Student: A tryptophan in a loop is the most distinctive residue of this site on our target, a bacterial flavodoxin.

The target sequence is: MGKALIVYFSRKGENYWNGSMKNLEKGNTEIVAEMIAELTGGELFEVKRITDYAAEYRKCVEEAKEEFQTGVRPEIKTFKESIDDYDTVFVGFPNWCGTMPMVMFTFLEHYDWSGKRIFPFCTNEGSGMGRSEDDLKKSCPGATIGKGLSIHGAEAAQSRDKVEDWVKNTRQ

The starting minibinder is: MTLKEFIVEEDGADEETAEALARAFERVAEEEGIDVDDFDGSPESRSLVNYLMRQFWLRYDDELAEFFFN

Structure prediction before any mutation:
Amino acid sequence: MGKALIVYFSRKGENYWNGSMKNLEKGNTEIVAEMIAELTGGELFEVKRITDYAAEYRKCVEEAKEEFQTGVRPEIKTFKESIDDYDTVFVGFPNWCGTMPMVMFTFLEHYDWSGKRIFPFCTNEGSGMGRSEDDLKKSCPGATIGKGLSIHGAEAAQSRDKVEDWVKNTRQ
Amino acid sequence: MTLKEFIVEEDGADEETAEALARAFERVAEEEGIDVDDFDGSPESRSLVNYLMRQFWLRYDDELAEFFFN
């Protein structure tokens, strides 16, 4: 049994938070990813687009929509050299346009995930997982895609019990 | 099940968010003359919902963006 990997994309700064704009010092997805790392002892890896998305919320939404609409796989800053050592992989992202941000596709499509167990977690303001689990199945053929965890972004910091219960279920 | 129920059960959306999404997706379906009668866990139901979601984001500005991108 290998160790766990927690791969995620997260966006700090201007975000909706309980119906209003808030400047986050740490993105909601990163908060949850760090809880998973503490609970599992797993390794964190942050996916970052080669250039940062716009700091302004509306401009970032426009960039995200264009990426989704074109289906582009945006260039990212780094890849892990290998994912062979990990049997269990947690994949975290905010819900962008009803699925994962396109940078997550760039990362995922780079590797062969056959035989791995993948557990998605998604932060959002009520939209849930969208079609992200379906997209993970397509991006990661041969992997077992477990039931995902949807976390309301504004509740991320208070979600440790929910995250812990979910993580325990992934070990079964 | 209804489109709203599909979005709640399959996507894990809040009831209010699912209702807003369902209305938006049904409008897309109506504009294209697509029947959206009953949904289940079938590949056809999933493919239709995926199509409607994509067409929504292709056609409309950020009126539902507040439920996403967080």

Tutor: Every structure and every effect on binding here comes from computer prediction, not measurement.

Student: What does the swap A65D do? In the binder's tail, Ala65 makes a backbone hydrogen bond to target Tyr57.

Tutor: Predicted binding is improved, and the swap is kept. Asp65 forms a salt bridge with target Lys65, so charge pairing probably explains the gain.

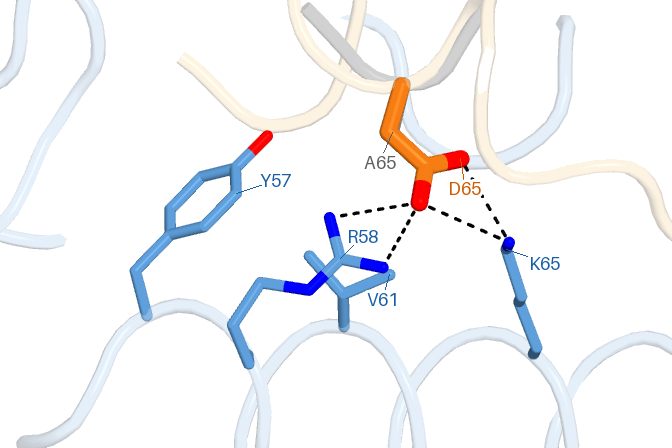
A65D beside target Tyr57 and Lys65, with the old side chain gray, the new one orange and target residues blue. Here and below, any dashes link polar atoms that lie close in one sampled model; only those that persist from model to model count as bonds in the text.

Student: And F67Y? The backbone of the tail's Phe67 hydrogen-bonds to target Glu125 and Ser127.

Tutor: This mutant scores far below the best design so far. The binder docks differently, with Tyr67 only grazing target Tyr57 and Val61. The contacts don't explain why one hydroxyl does this.

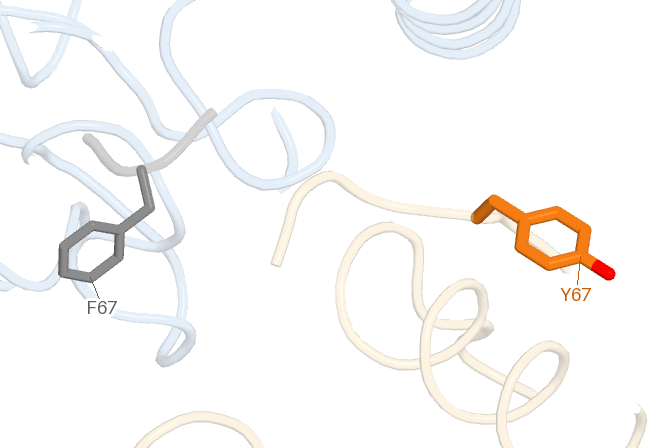
F67Y, with the old binder superimposed on the new pose.

Student: What about G12Q+R54F? Loop residue Gly12 skims target Gly128 and Ser150, while Arg54, in helix 3, rests against target Phe68.

Tutor: The pair ranks higher and is carried forward. Gln12 hydrogen-bonds to the target backbone at Gly148 and Ser150, and Phe54 touches target Phe68 and Arg131. Either the added bonds or less positive charge near that arginine could help.

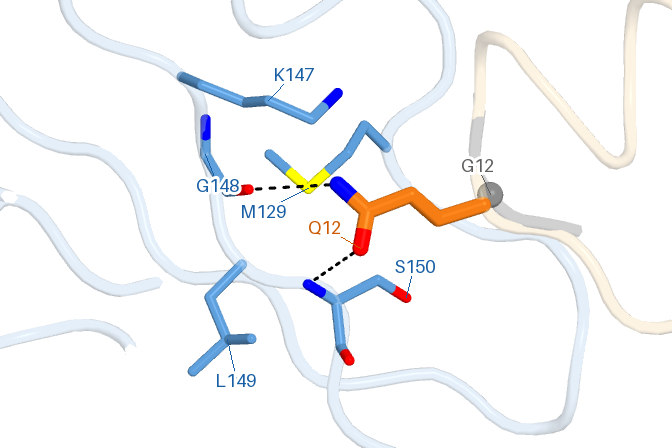
G12Q with target Met129, Gly148 and Ser150.

Student: How does F67Y fare on this background? Phe67 still has its backbone bonds to target Glu125 and Ser127.

Tutor: It is strongly disfavored by the calculation. The pose changes again, and Tyr67 gives up those bonds for faint contact with target Tyr57 and Val61.

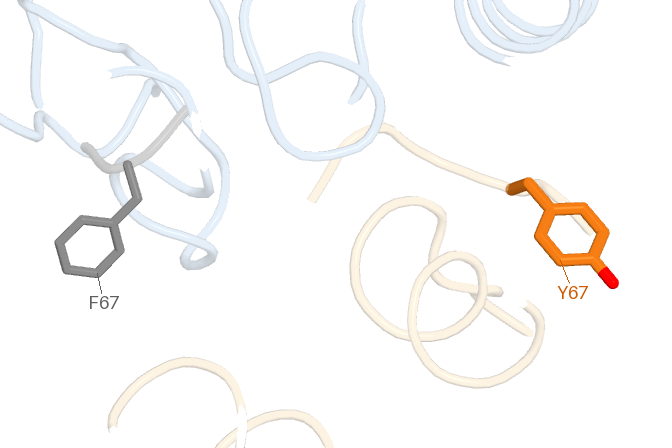
F67Y on this background, with the binders superimposed.

Student: And R46Y+D61N? Arg46, in helix 3, touches target Asp134, and loop residue Asp61 just reaches target Lys65.

Tutor: Predicted binding is reduced. Asn61 gains a backbone bond to target Lys65, but Tyr46 only brushes target Arg131. Each swap removes a charge near an opposite one, so either could be responsible.

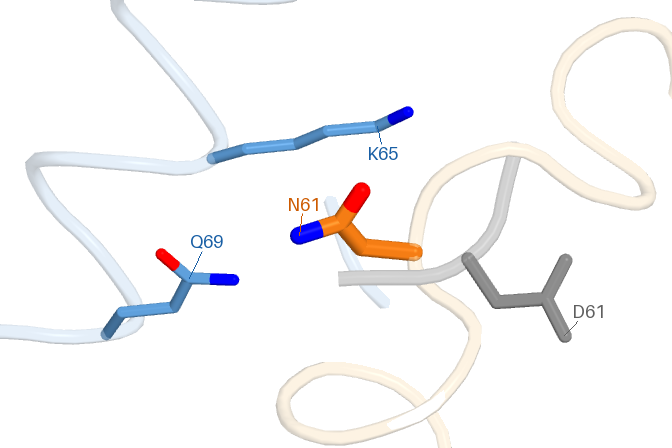
D61N with target Lys65 and Gln69.

Student: What happens with T17V+M53L? Thr17, in helix 2, lies against target Gly126 and Ser127, and Met53, in helix 3, against target Gly98 and Arg131.

Tutor: That mutant ranks much lower. In a different pose, Val17 hardly meets target Gly130 and Leu53 has no lasting contact. The lost hydroxyl or leucine's branched shape might be the cause.

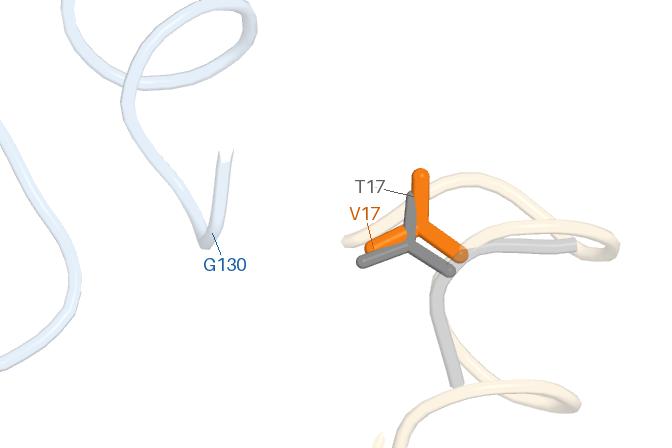
T17V near target Gly130, with the binders superimposed.

Student: What about D14E? Loop residue Asp14 holds target Gly126, backbone to backbone.

Tutor: Predicted binding is essentially unchanged, so Asp14 stays. Glu14 keeps that bond and adds one to target His152, but losses elsewhere, including binder Asp65's salt bridge, may offset it.

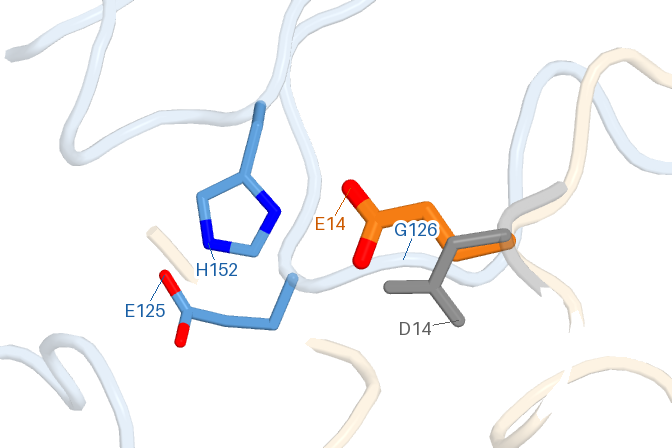
D14E with target Glu125, Gly126 and His152.

Student: And A13G+F68H? Loop residue Ala13 touches target Ser127, and the binder's Phe68, in the tail, sits against target Asn95, Gly98 and Ser127.

Tutor: It scores about level and isn't kept. Gly13 makes little contact, and His68 turns to target Tyr16 and Glu125, perhaps trading one set of partners for a comparable one.

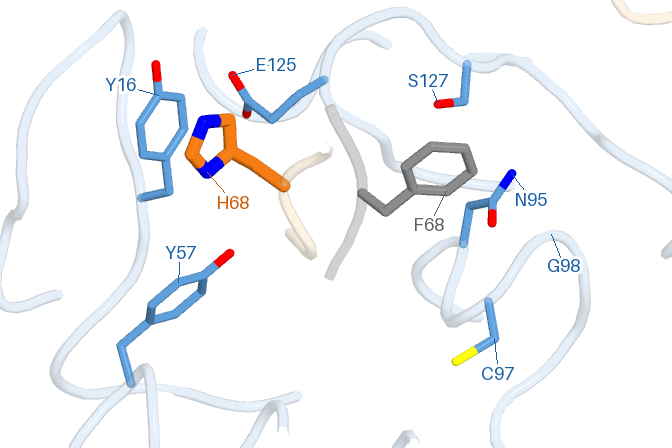
F68H amid target Tyr16, Asn95, Gly98, Glu125 and Ser127.

Student: What does M53V do to Met53's contacts with target Gly98 and Arg131?

Tutor: Predicted binding is greatly reduced. The pose shifts, and Val53 finds no steady partner. Valine's short, branched side chain probably can't reach, and it suits helices poorly.

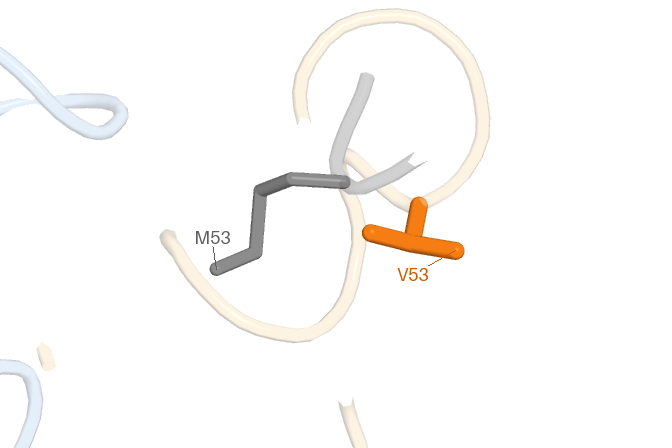
M53V, with the old binder overlaid on the new pose.

Student: How about E66T+N70P in the tail? Glu66 touches target Tyr16, while Asn70 hydrogen-bonds to target Tyr16 and Thr123.

Tutor: This ranks lower. Thr66 keeps its contact, but Pro70 lies against target Trp96 without either bond. Proline's lack of hydrogen-bond donors is a plausible cause, though the swaps aren't separated.

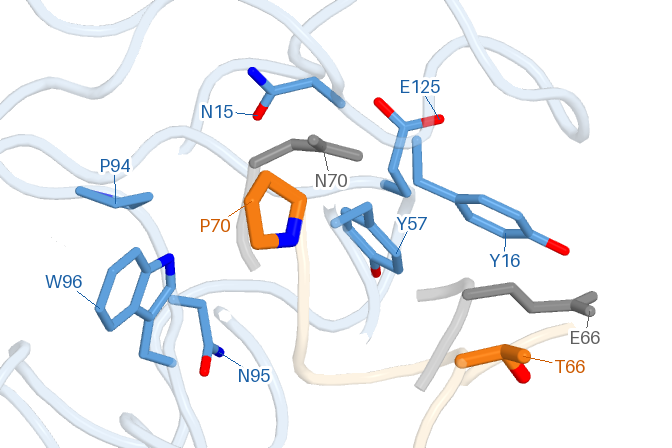
E66T+N70P with target Tyr16, Trp96 and Glu125.

Student: And M53N+F67Y? Met53 meets target Gly98 and Arg131, and Phe67's backbone bonds to target Glu125 and Ser127.

Tutor: Together they score above the best design so far, and both are kept. Asn53 hydrogen-bonds to the backbone of target Cys97 and still touches Arg131. Tyr67 retains both backbone bonds and leans on target Glu125. Since F67Y alone is disfavored, Asn53 may steady a pose that accommodates the tyrosine.

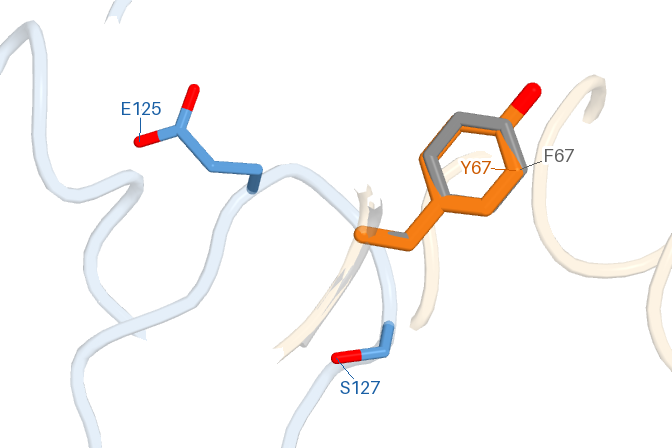
F67Y with target Glu125 and Ser127.

Student: What about D14Y, where Asp14 pairs with the backbone of target Gly126?

Tutor: The calculation strongly disfavors it. The binder sits differently, with Tyr14 against target Asp134 and Lys137. Glutamate is tolerated here, so the ring's bulk or the lost charge may matter.

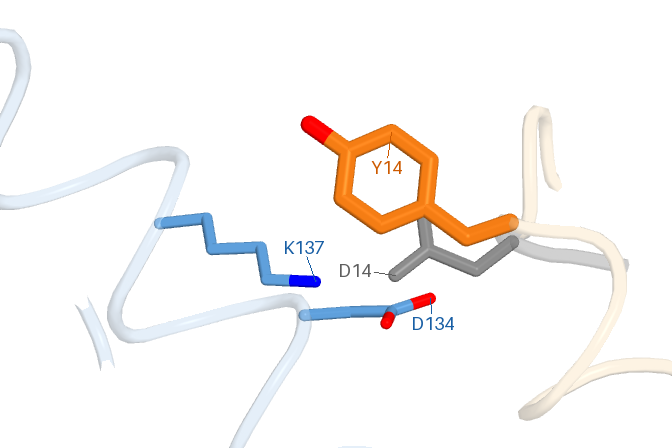
D14Y near target Asp134 and Lys137, with the binders superimposed.

Student: And V49D? Val49, in helix 3, now rests on target Arg131.

Tutor: It ranks far lower. Asp49 forms no salt bridge and scarcely touches that arginine, while binder Asn53 and Trp57 lose their bonds to target Cys97. Nonpolar contact seems to suit this spot better than charge.

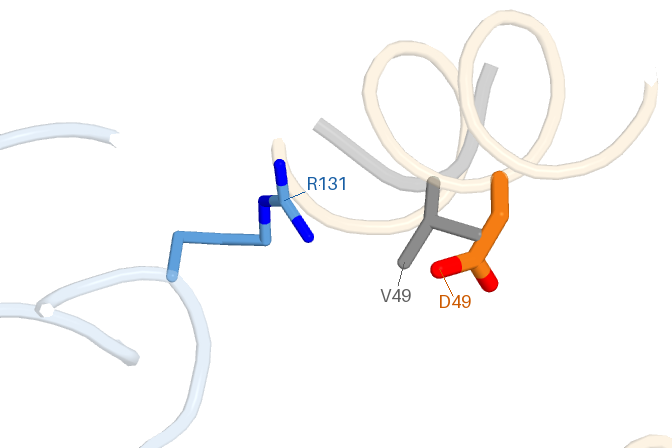
V49D with target Arg131.

Student: What of D11W+D14E? Asp11, in helix 1, has a salt bridge to target Arg131 and a backbone bond to target Met129. Asp14 holds target Gly126.

Tutor: Predicted binding is about the same, and neither is kept. Both backbone bonds survive, Trp11 covers target Gly98 and Gly130, and Glu14 reaches target His152. The added contacts may balance the lost salt bridge.

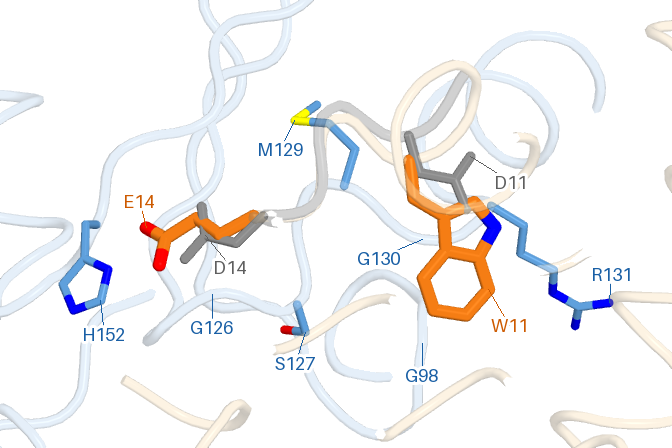
D11W+D14E with target Gly98, Gly126, Met129, Arg131 and His152.

Student: And A13R, where Ala13 sits against target Ser127?

Tutor: Predicted binding is sharply reduced. The pose changes, leaving Arg13 without a stable partner. With glycine tolerated in an earlier pair, the likely problem is room for a long, charged side chain.

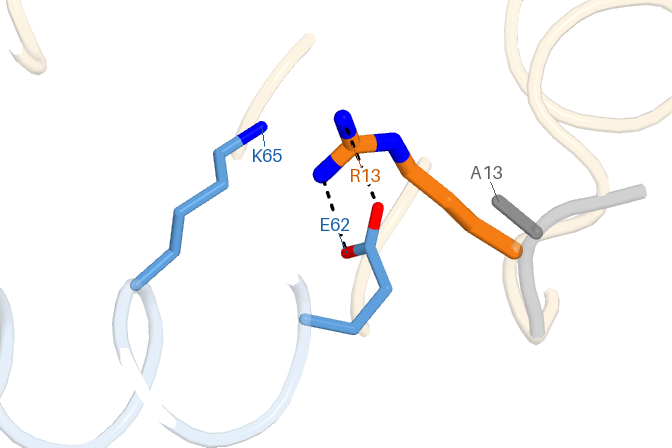
A13R near target Glu62 and Lys65, with the binders superimposed.

Student: What does E10K do? Glu10, in helix 1, only grazes target Glu133.

Tutor: It scores far below the best design so far. Lys10 also just grazes that glutamate, despite its opposite charge. Binder Asp11 loses its salt bridge to target Arg131, so the harm may be indirect, but the local contacts don't explain it.

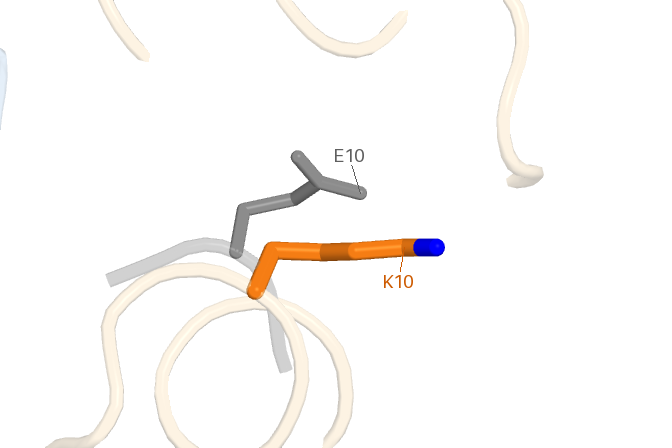
Close-up of E10K.

Student: And R46M+N53D? Arg46 forms a salt bridge with target Asp134, close to the like charge of target Arg131. Asn53 bonds to the backbone of target Cys97.

Tutor: The mutant ranks much lower, and its placement is too uncertain to read contacts. Methionine can't form a salt bridge and aspartate lacks asparagine's hydrogen-bond donor, so either swap might contribute.

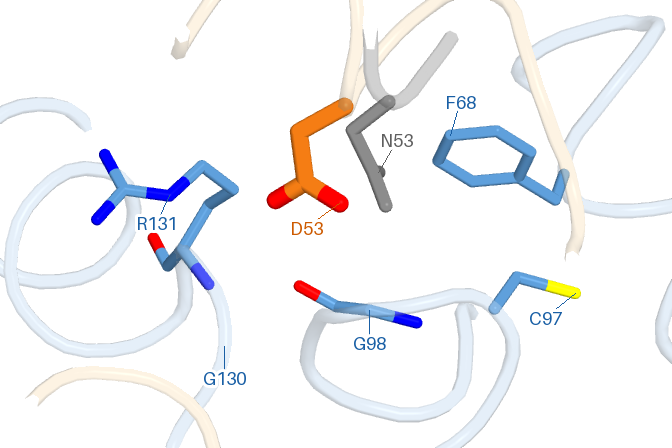
N53D overlaid on the earlier pose, with target Cys97, Gly98 and Arg131.

Student: Which design is best overall?

Tutor: The one carrying G12Q+M53N+R54F+A65D+F67Y. It ranks far higher than the start, and its interface is predicted with confidence.

Its sequence is: MTLKEFIVEEDQADEETAEALARAFERVAEEEGIDVDDFDGSPESRSLVNYLNFQFWLRYDDELDEYFFN

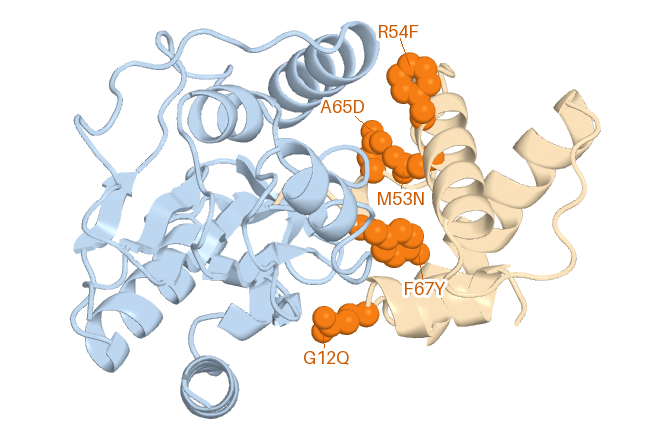
The final complex, with the target pale blue, the binder pale orange and side chains that differ from the start as orange spheres.

Student: So what does this target want from a binder?

Tutor: The predictions favor a tail that pairs its backbone with the target's loops, Tyr67 with target Glu125 and Phe69 with target Asn95. Binder Phe69 also nestles among target Tyr57, Val61 and Trp96, while binder Trp57 lies against target Lys65, Phe68 and Cys97. Both look like aromatic anchors, though no swap tests them. The tail does best with an acid at 65, facing target Lys65, and probably a hydrogen-bonding residue at 70.

Around target Arg131, the favored helix 3 offers nonpolar Val49 and Asn53, which also bonds to target Cys97. Its Arg46 pairs with target Asp134, and its Phe54 meets target Phe68. Along the target's glycine-rich loop, binder positions 11 and 14 supply backbone bonds and 13 stays small, while Gln12 reaches out to target Gly148.

The predictions disfavor lysine at binder position 10, arginine at 13, tyrosine at 14, aspartate at 49 and valine at 53. A nearby opposite charge doesn't guarantee a gain, and context matters: Tyr67 is favored only alongside Asn53.